# Substitutions in a nanobody designed against a PqqD family protein

Target, a PqqD family protein from Bacillota: MYKLNSNFKVDYVGSQIYLRSNSSINGQAVLLNESSQLIVKLLEIGADINQLAQALAKEYALELQDAKSDILDFVQELMEAGLVEALD

Starting nanobody, numbered sequentially: QVQLQESGGGLVQAGGSLRLSCAASGRTFIPSAMGWYRQAPGKERELVATISRTDLIIYADSVRGRFTIARDNAKNTVYLQMNSLNPEDTAVYYCNAKDRDDYTGIITAYWGQGTQVTVSS

Structures and effects are computed rather than measured, each effect coming from a comparison of predicted interfaces.

## CDR2 and the target's strand and helices

Trial 1 makes I58Q, replacing a binder isoleucine that packs against target V30, L32 and F74. Predicted affinity falls sharply from that of the starting design, the running best. No reliable pose emerges; a polar amide probably suits this hydrophobic patch poorly.

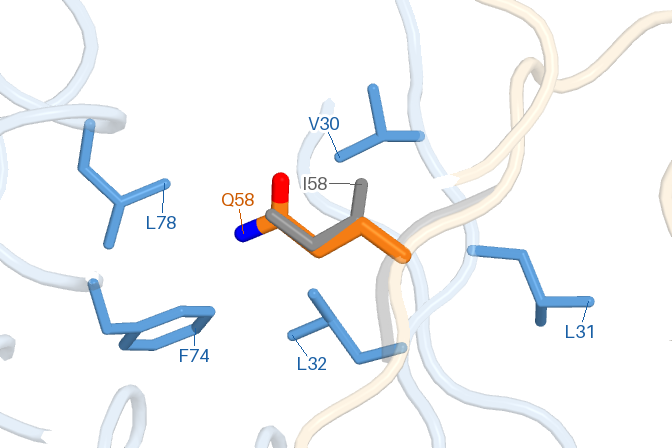
I58Q near target V30, L32 and F74, with the old side chain gray, the new one orange and target residues blue. Only one of the repeated predictions is pictured each time, with dashes for its possible hydrogen bonds; the text follows the consensus of the predictions, so the two can differ.

Trial 2 combines R53H+L56R+R100H. The binder's R53 and R100 form salt bridges with target D70 and D73, while its L56 nestles among target S35, S36, L56, D70 and F74. The set is strongly disfavored by the calculation. The placement is uncertain, and either lost ion pairs or a buried charge could be responsible.

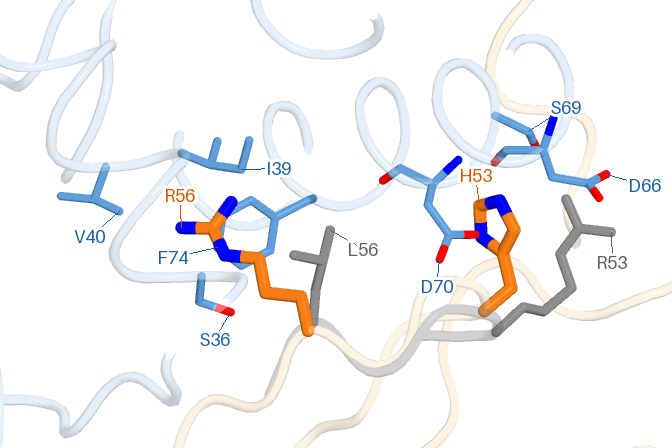
L56R and R53H on the earlier pose, near target S36, S69, D70 and F74.

In trial 3, I58W enlarges the side chain facing target V30, L32 and F74. This is predicted to diminish binding. The model finds no dependable pose, perhaps because the indole, though hydrophobic, is too bulky.

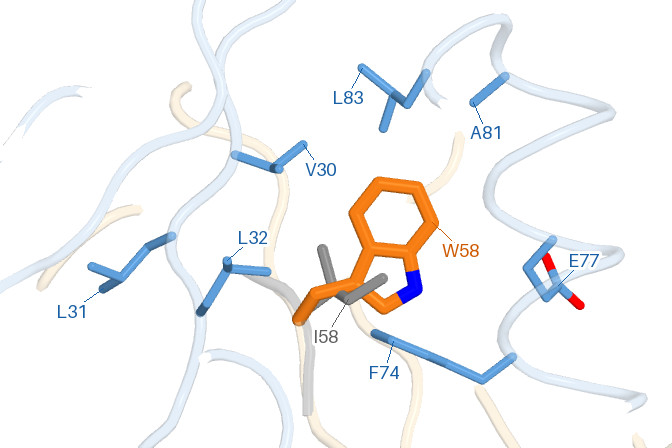
I58W among target V30, L32, F74 and L83.

Trial 4 tests T50S+I58T+Y59F. Binder T50 grazes target E77, I58 covers the hydrophobic patch, and Y59 rests on target L31, pairing with its backbone. Together they are predicted to destabilize the complex, whose geometry is unresolved. A smaller, more polar residue at 58 is a plausible cause, though not an isolated one.

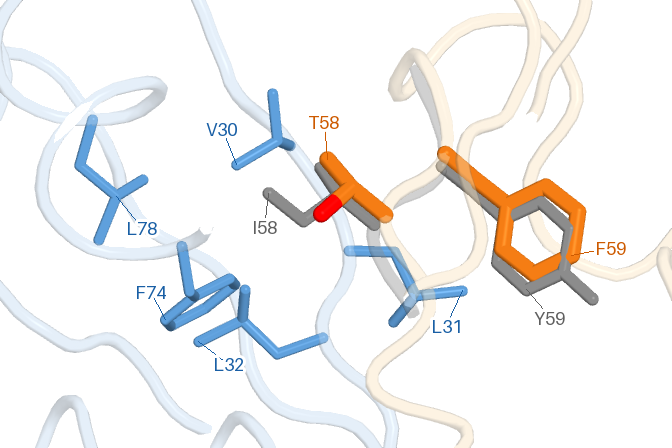
I58T and Y59F on the earlier pose, beside target V30, L31, L32 and F74.

## The CDR3 edge and the CDR2 strand

Trial 5, I107H, alters a binder residue lying against target Q76. Predicted binding is essentially unchanged, and the starting design stays. The histidine hydrogen-bonds to target D73 instead, apparently an even trade.

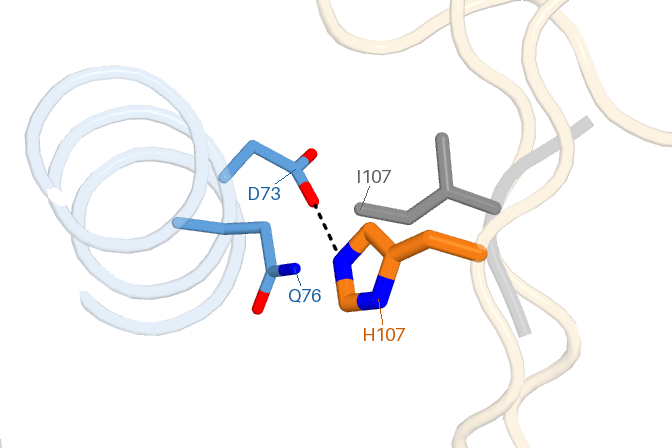
I107H with target D73 and Q76.

With I58N, trial 6 again replaces the isoleucine on target V30, L32 and F74. It is predicted to impair binding severely and yields no trustworthy pose. As with glutamine, the likely cost is an amide facing groups that cannot hydrogen-bond with it.

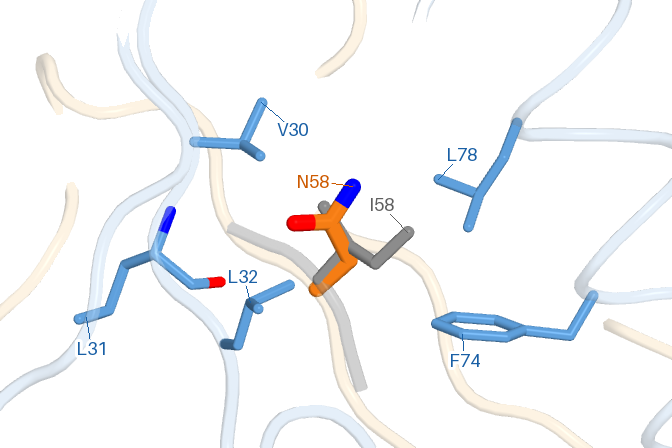
I58N on the earlier pose, near target V30, L32 and F74.

Trial 7 introduces I57T. Binder I57 leans on target N33, and its backbone hydrogen-bonds to target N33 and S36. The calculation disfavors the substitution and leaves the pose in doubt. Threonine retains the same backbone groups, so reduced side-chain packing may be the cause.

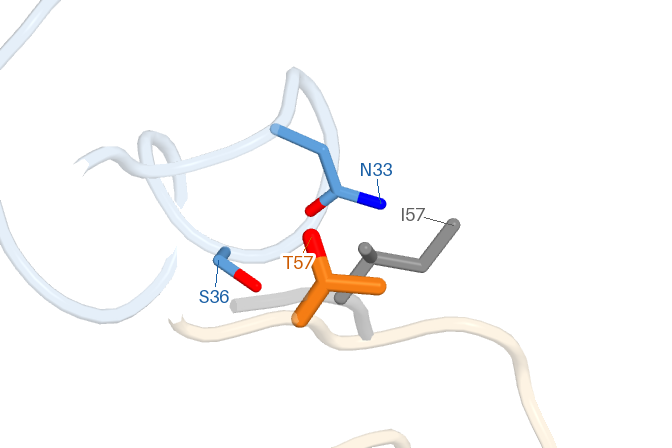
I57T beside target N33 and S36.

Trial 8, T50A, trims a binder threonine that only brushes target E77. Predicted affinity falls, and no clear pose results. So faint a contact does not explain the loss; threonine may help support the CDR2 strand.

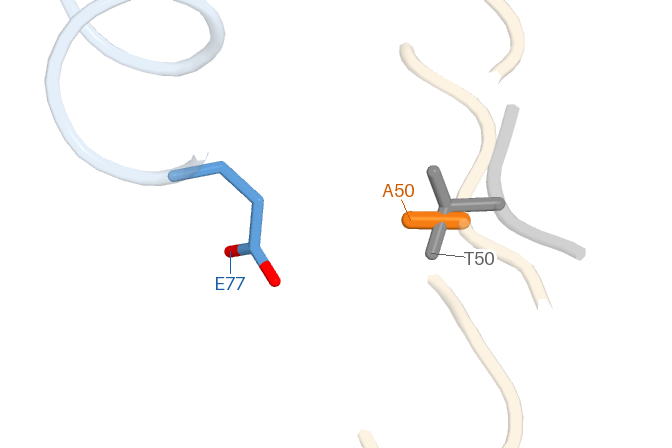
T50A near target E77.

## CDR1, CDR2 and the acidic helix

Trial 9 joins S32A+L56Q+R100L. Binder S32 and R100 engage target D73 by a hydrogen bond and a salt bridge, and binder L56 sits between target S36 and F74. The trio is predicted to destabilize the complex greatly. With the pose undetermined, losing partners for D73 cannot be separated from making position 56 polar.

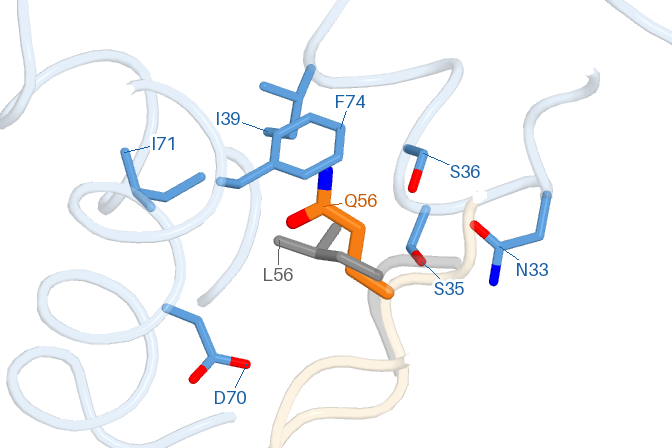
L56Q on the earlier pose, among target S35, S36, D70 and F74.

In trial 10, S32R replaces the binder serine that hydrogen-bonds to target D73. It is predicted to boost binding and becomes the running best. The arginine packs against D73, forms a salt bridge with it and hydrogen-bonds to target S69, while binder R100 loses its own bridge to D73. A long cationic side chain seems well matched to this acidic helix.

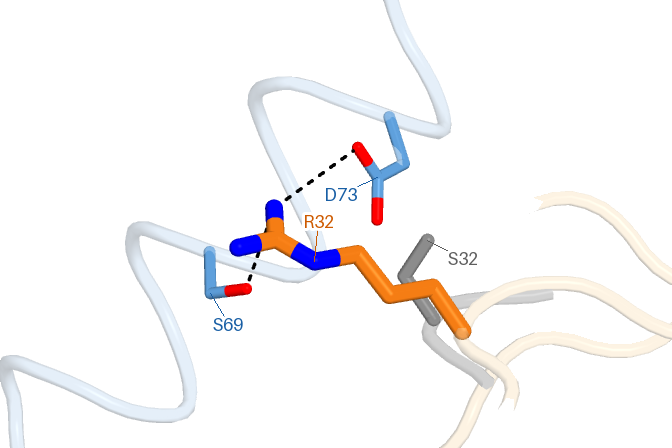
S32R with target S69 and D73.

Trial 11 makes Y59M, where the binder tyrosine has both side-chain and backbone contact with target L31. The calculation shows no real preference, so the running best stands. The binder shifts, with M59 resting on target Y18 and pairing with the backbone of target A29. New contacts, including binder L47 on target Q28, may offset the hydrogen bonds that binder S52 and R53 lose to target D70.

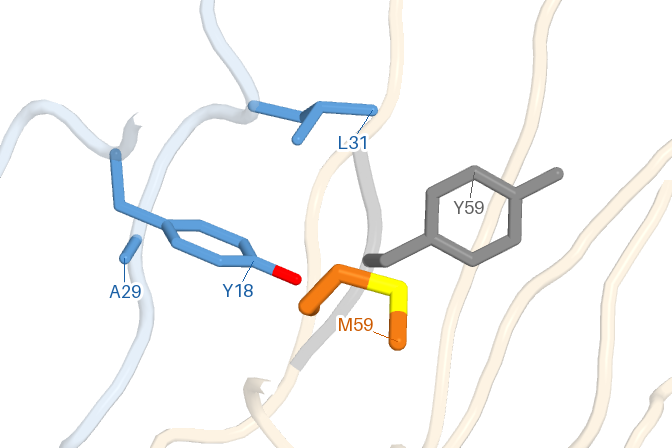
Y59M near target Y18, A29 and L31.

Trial 12 applies F29S+T54N+D55N. Binder F29 has no lasting target contact, T54 touches target L62 and hydrogen-bonds to target D70, and the D55 backbone bonds to target N33 and S35. Predicted affinity falls steeply, without a credible pose. Altered loop shape or weaker contact around D70 might contribute, but no single substitution can be blamed.

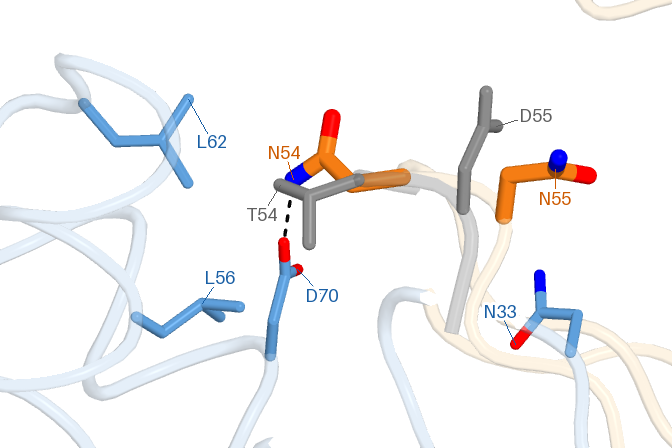
T54N and D55N near target N33, L62 and D70.

Trial 13 brings S52G+R53W+I58L. The binder's S52 and the backbone of its R53 hydrogen-bond to target D70, while I58 occupies the hydrophobic patch. The combination is predicted to impair binding. W53 keeps the backbone bond and lies on target D66, but G52 scarcely reaches D70, and L58 contacts target F74 and L78, leaving V30 and L32. Binder R32 also swaps its salt bridge from target D73 to D66. Any of these losses could outweigh the gains.

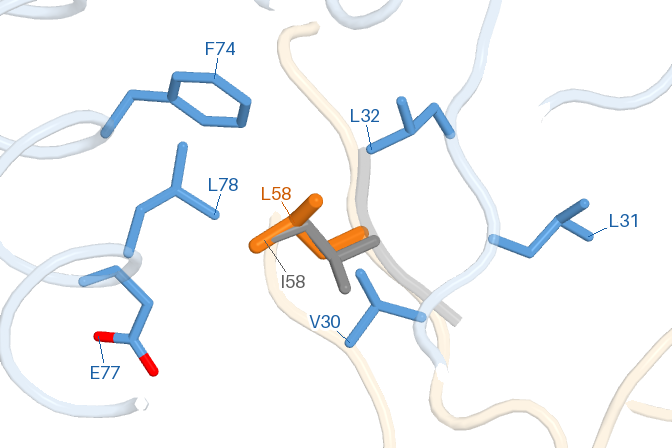
I58L among target V30, L32, F74 and L78.

## The strand pairing and the surrounding loops

Trial 14, Y59V, shrinks the binder residue paired with target L31. The substitution is favored by the calculation and joins S32R in the running best. The pose moves: V59 packs against target Y18 and pairs with the A29 backbone, while binder T54 gains backbone bonds to target S35 and Y60. Methionine produces much the same shift with no predicted gain, so the contacts do not explain the difference. Valine's preference for strands might.

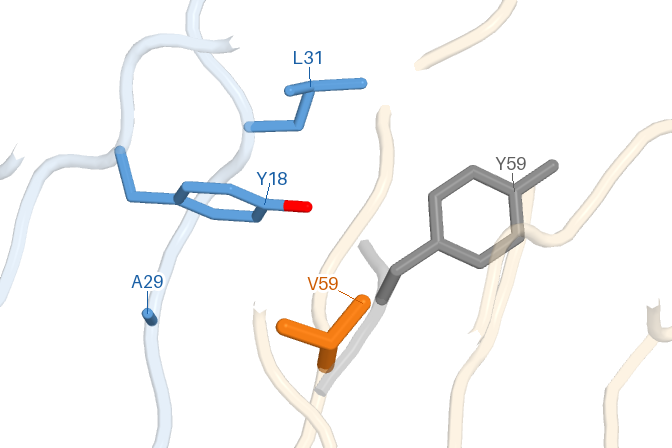
Y59V near target Y18, A29 and L31.

In trial 15, R100L replaces a binder arginine that now just skims target S69. This is predicted to diminish binding. The leucine finds no stable partner, and the binder repositions, losing the salt bridge between its R53 and target D70. The effect may be indirect, or reflect less positive charge near an acidic surface.

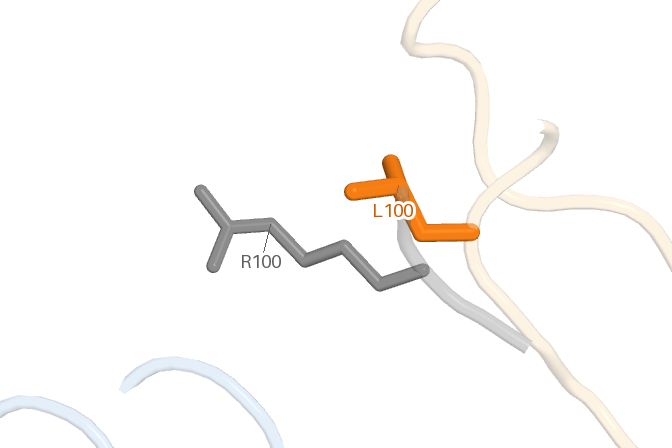
R100L, with the old binder laid onto the new pose.

Trial 16 combines T54H+V59M+Y103E. Binder T54 packs against target L56 and Y60 and makes backbone bonds to target S35 and Y60. Binder V59 contacts target Y18 and A29, and Y103 has no consistent partner. Predicted affinity rises, and all three enter the running best.

The pose shifts again. H54 lies against target L62, D66 and D70, hydrogen-bonding to D70 through both side chain and backbone. M59 pairs with the backbone of target L31, and E103 makes no regular contact. Histidine's ability to pack and donate a hydrogen bond may help, but its contribution is not isolated.

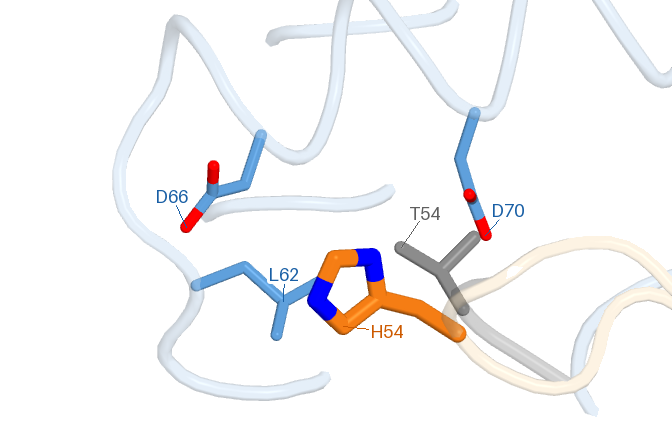
T54H near target L62, D66 and D70, with the old binder laid onto the new pose.

Trial 17, D55E, lengthens a binder residue whose backbone bonds to target N33 and S35. Predicted affinity holds level, and the substitution is not kept. Glutamate makes the same bonds, which probably depend little on side-chain length.

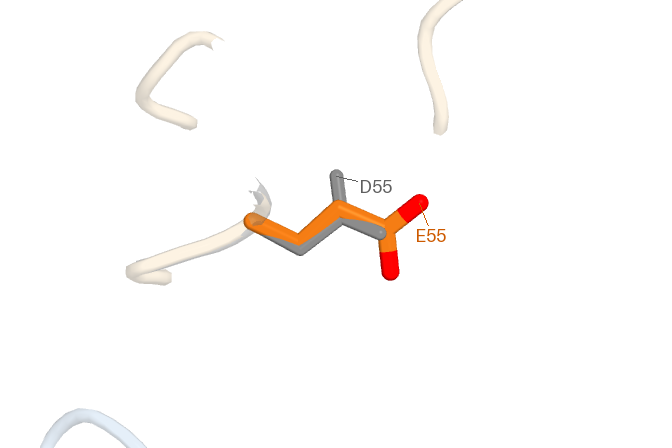
D55E in close-up, with no target residue near enough to draw.

## The interface as a whole

The best design, from trial 16, carries S32R+T54H+Y59M+Y103E. It has a confidently modelled interface and is predicted to bind far better than the start.

Its sequence: QVQLQESGGGLVQAGGSLRLSCAASGRTFIPRAMGWYRQAPGKERELVATISRHDLIIMADSVRGRFTIARDNAKNTVYLQMNSLNPEDTAVYYCNAKDRDDETGIITAYWGQGTQVTVSS

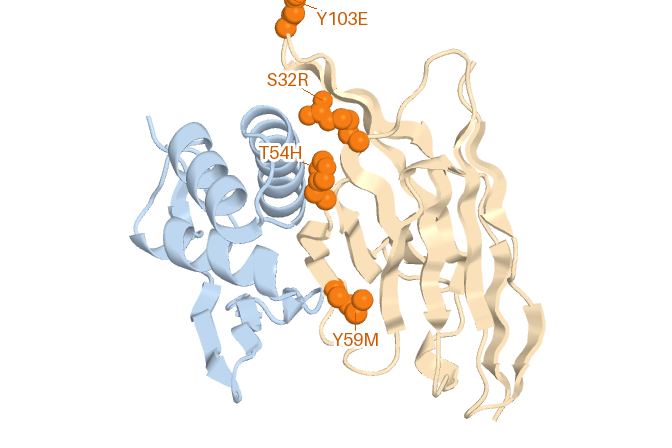
The final complex, with the target pale blue, the binder pale orange and side chains that differ from the start as orange spheres.

The predictions favor a medium-sized aliphatic residue, isoleucine among those tried, at binder position 58 against target V30, L32 and F74. They also favor keeping binder I57 and T50. Binder L56 packs nearby, although its replacements are tested only in combinations. Backbone pairing from binder 57, 59 and 61 runs along target N33, L31 and A29, and position 59 accepts tyrosine, valine or methionine, with the pose varying.

Along the acidic helix, the calculations favor cations and hydrogen-bond donors. Binder R32 meets target D73, with the clearest single-substitution support for a new salt bridge. Binder S52 and H54 bond to target D70, and binder K98 pairs with target E77 and E80. Positions 55 and 107 tolerate the substitutions tried.

The predictions argue against amides or a bulky ring at 58, threonine at 57, alanine at 50, leucine at 100, and combinations that put a polar or charged residue at 56.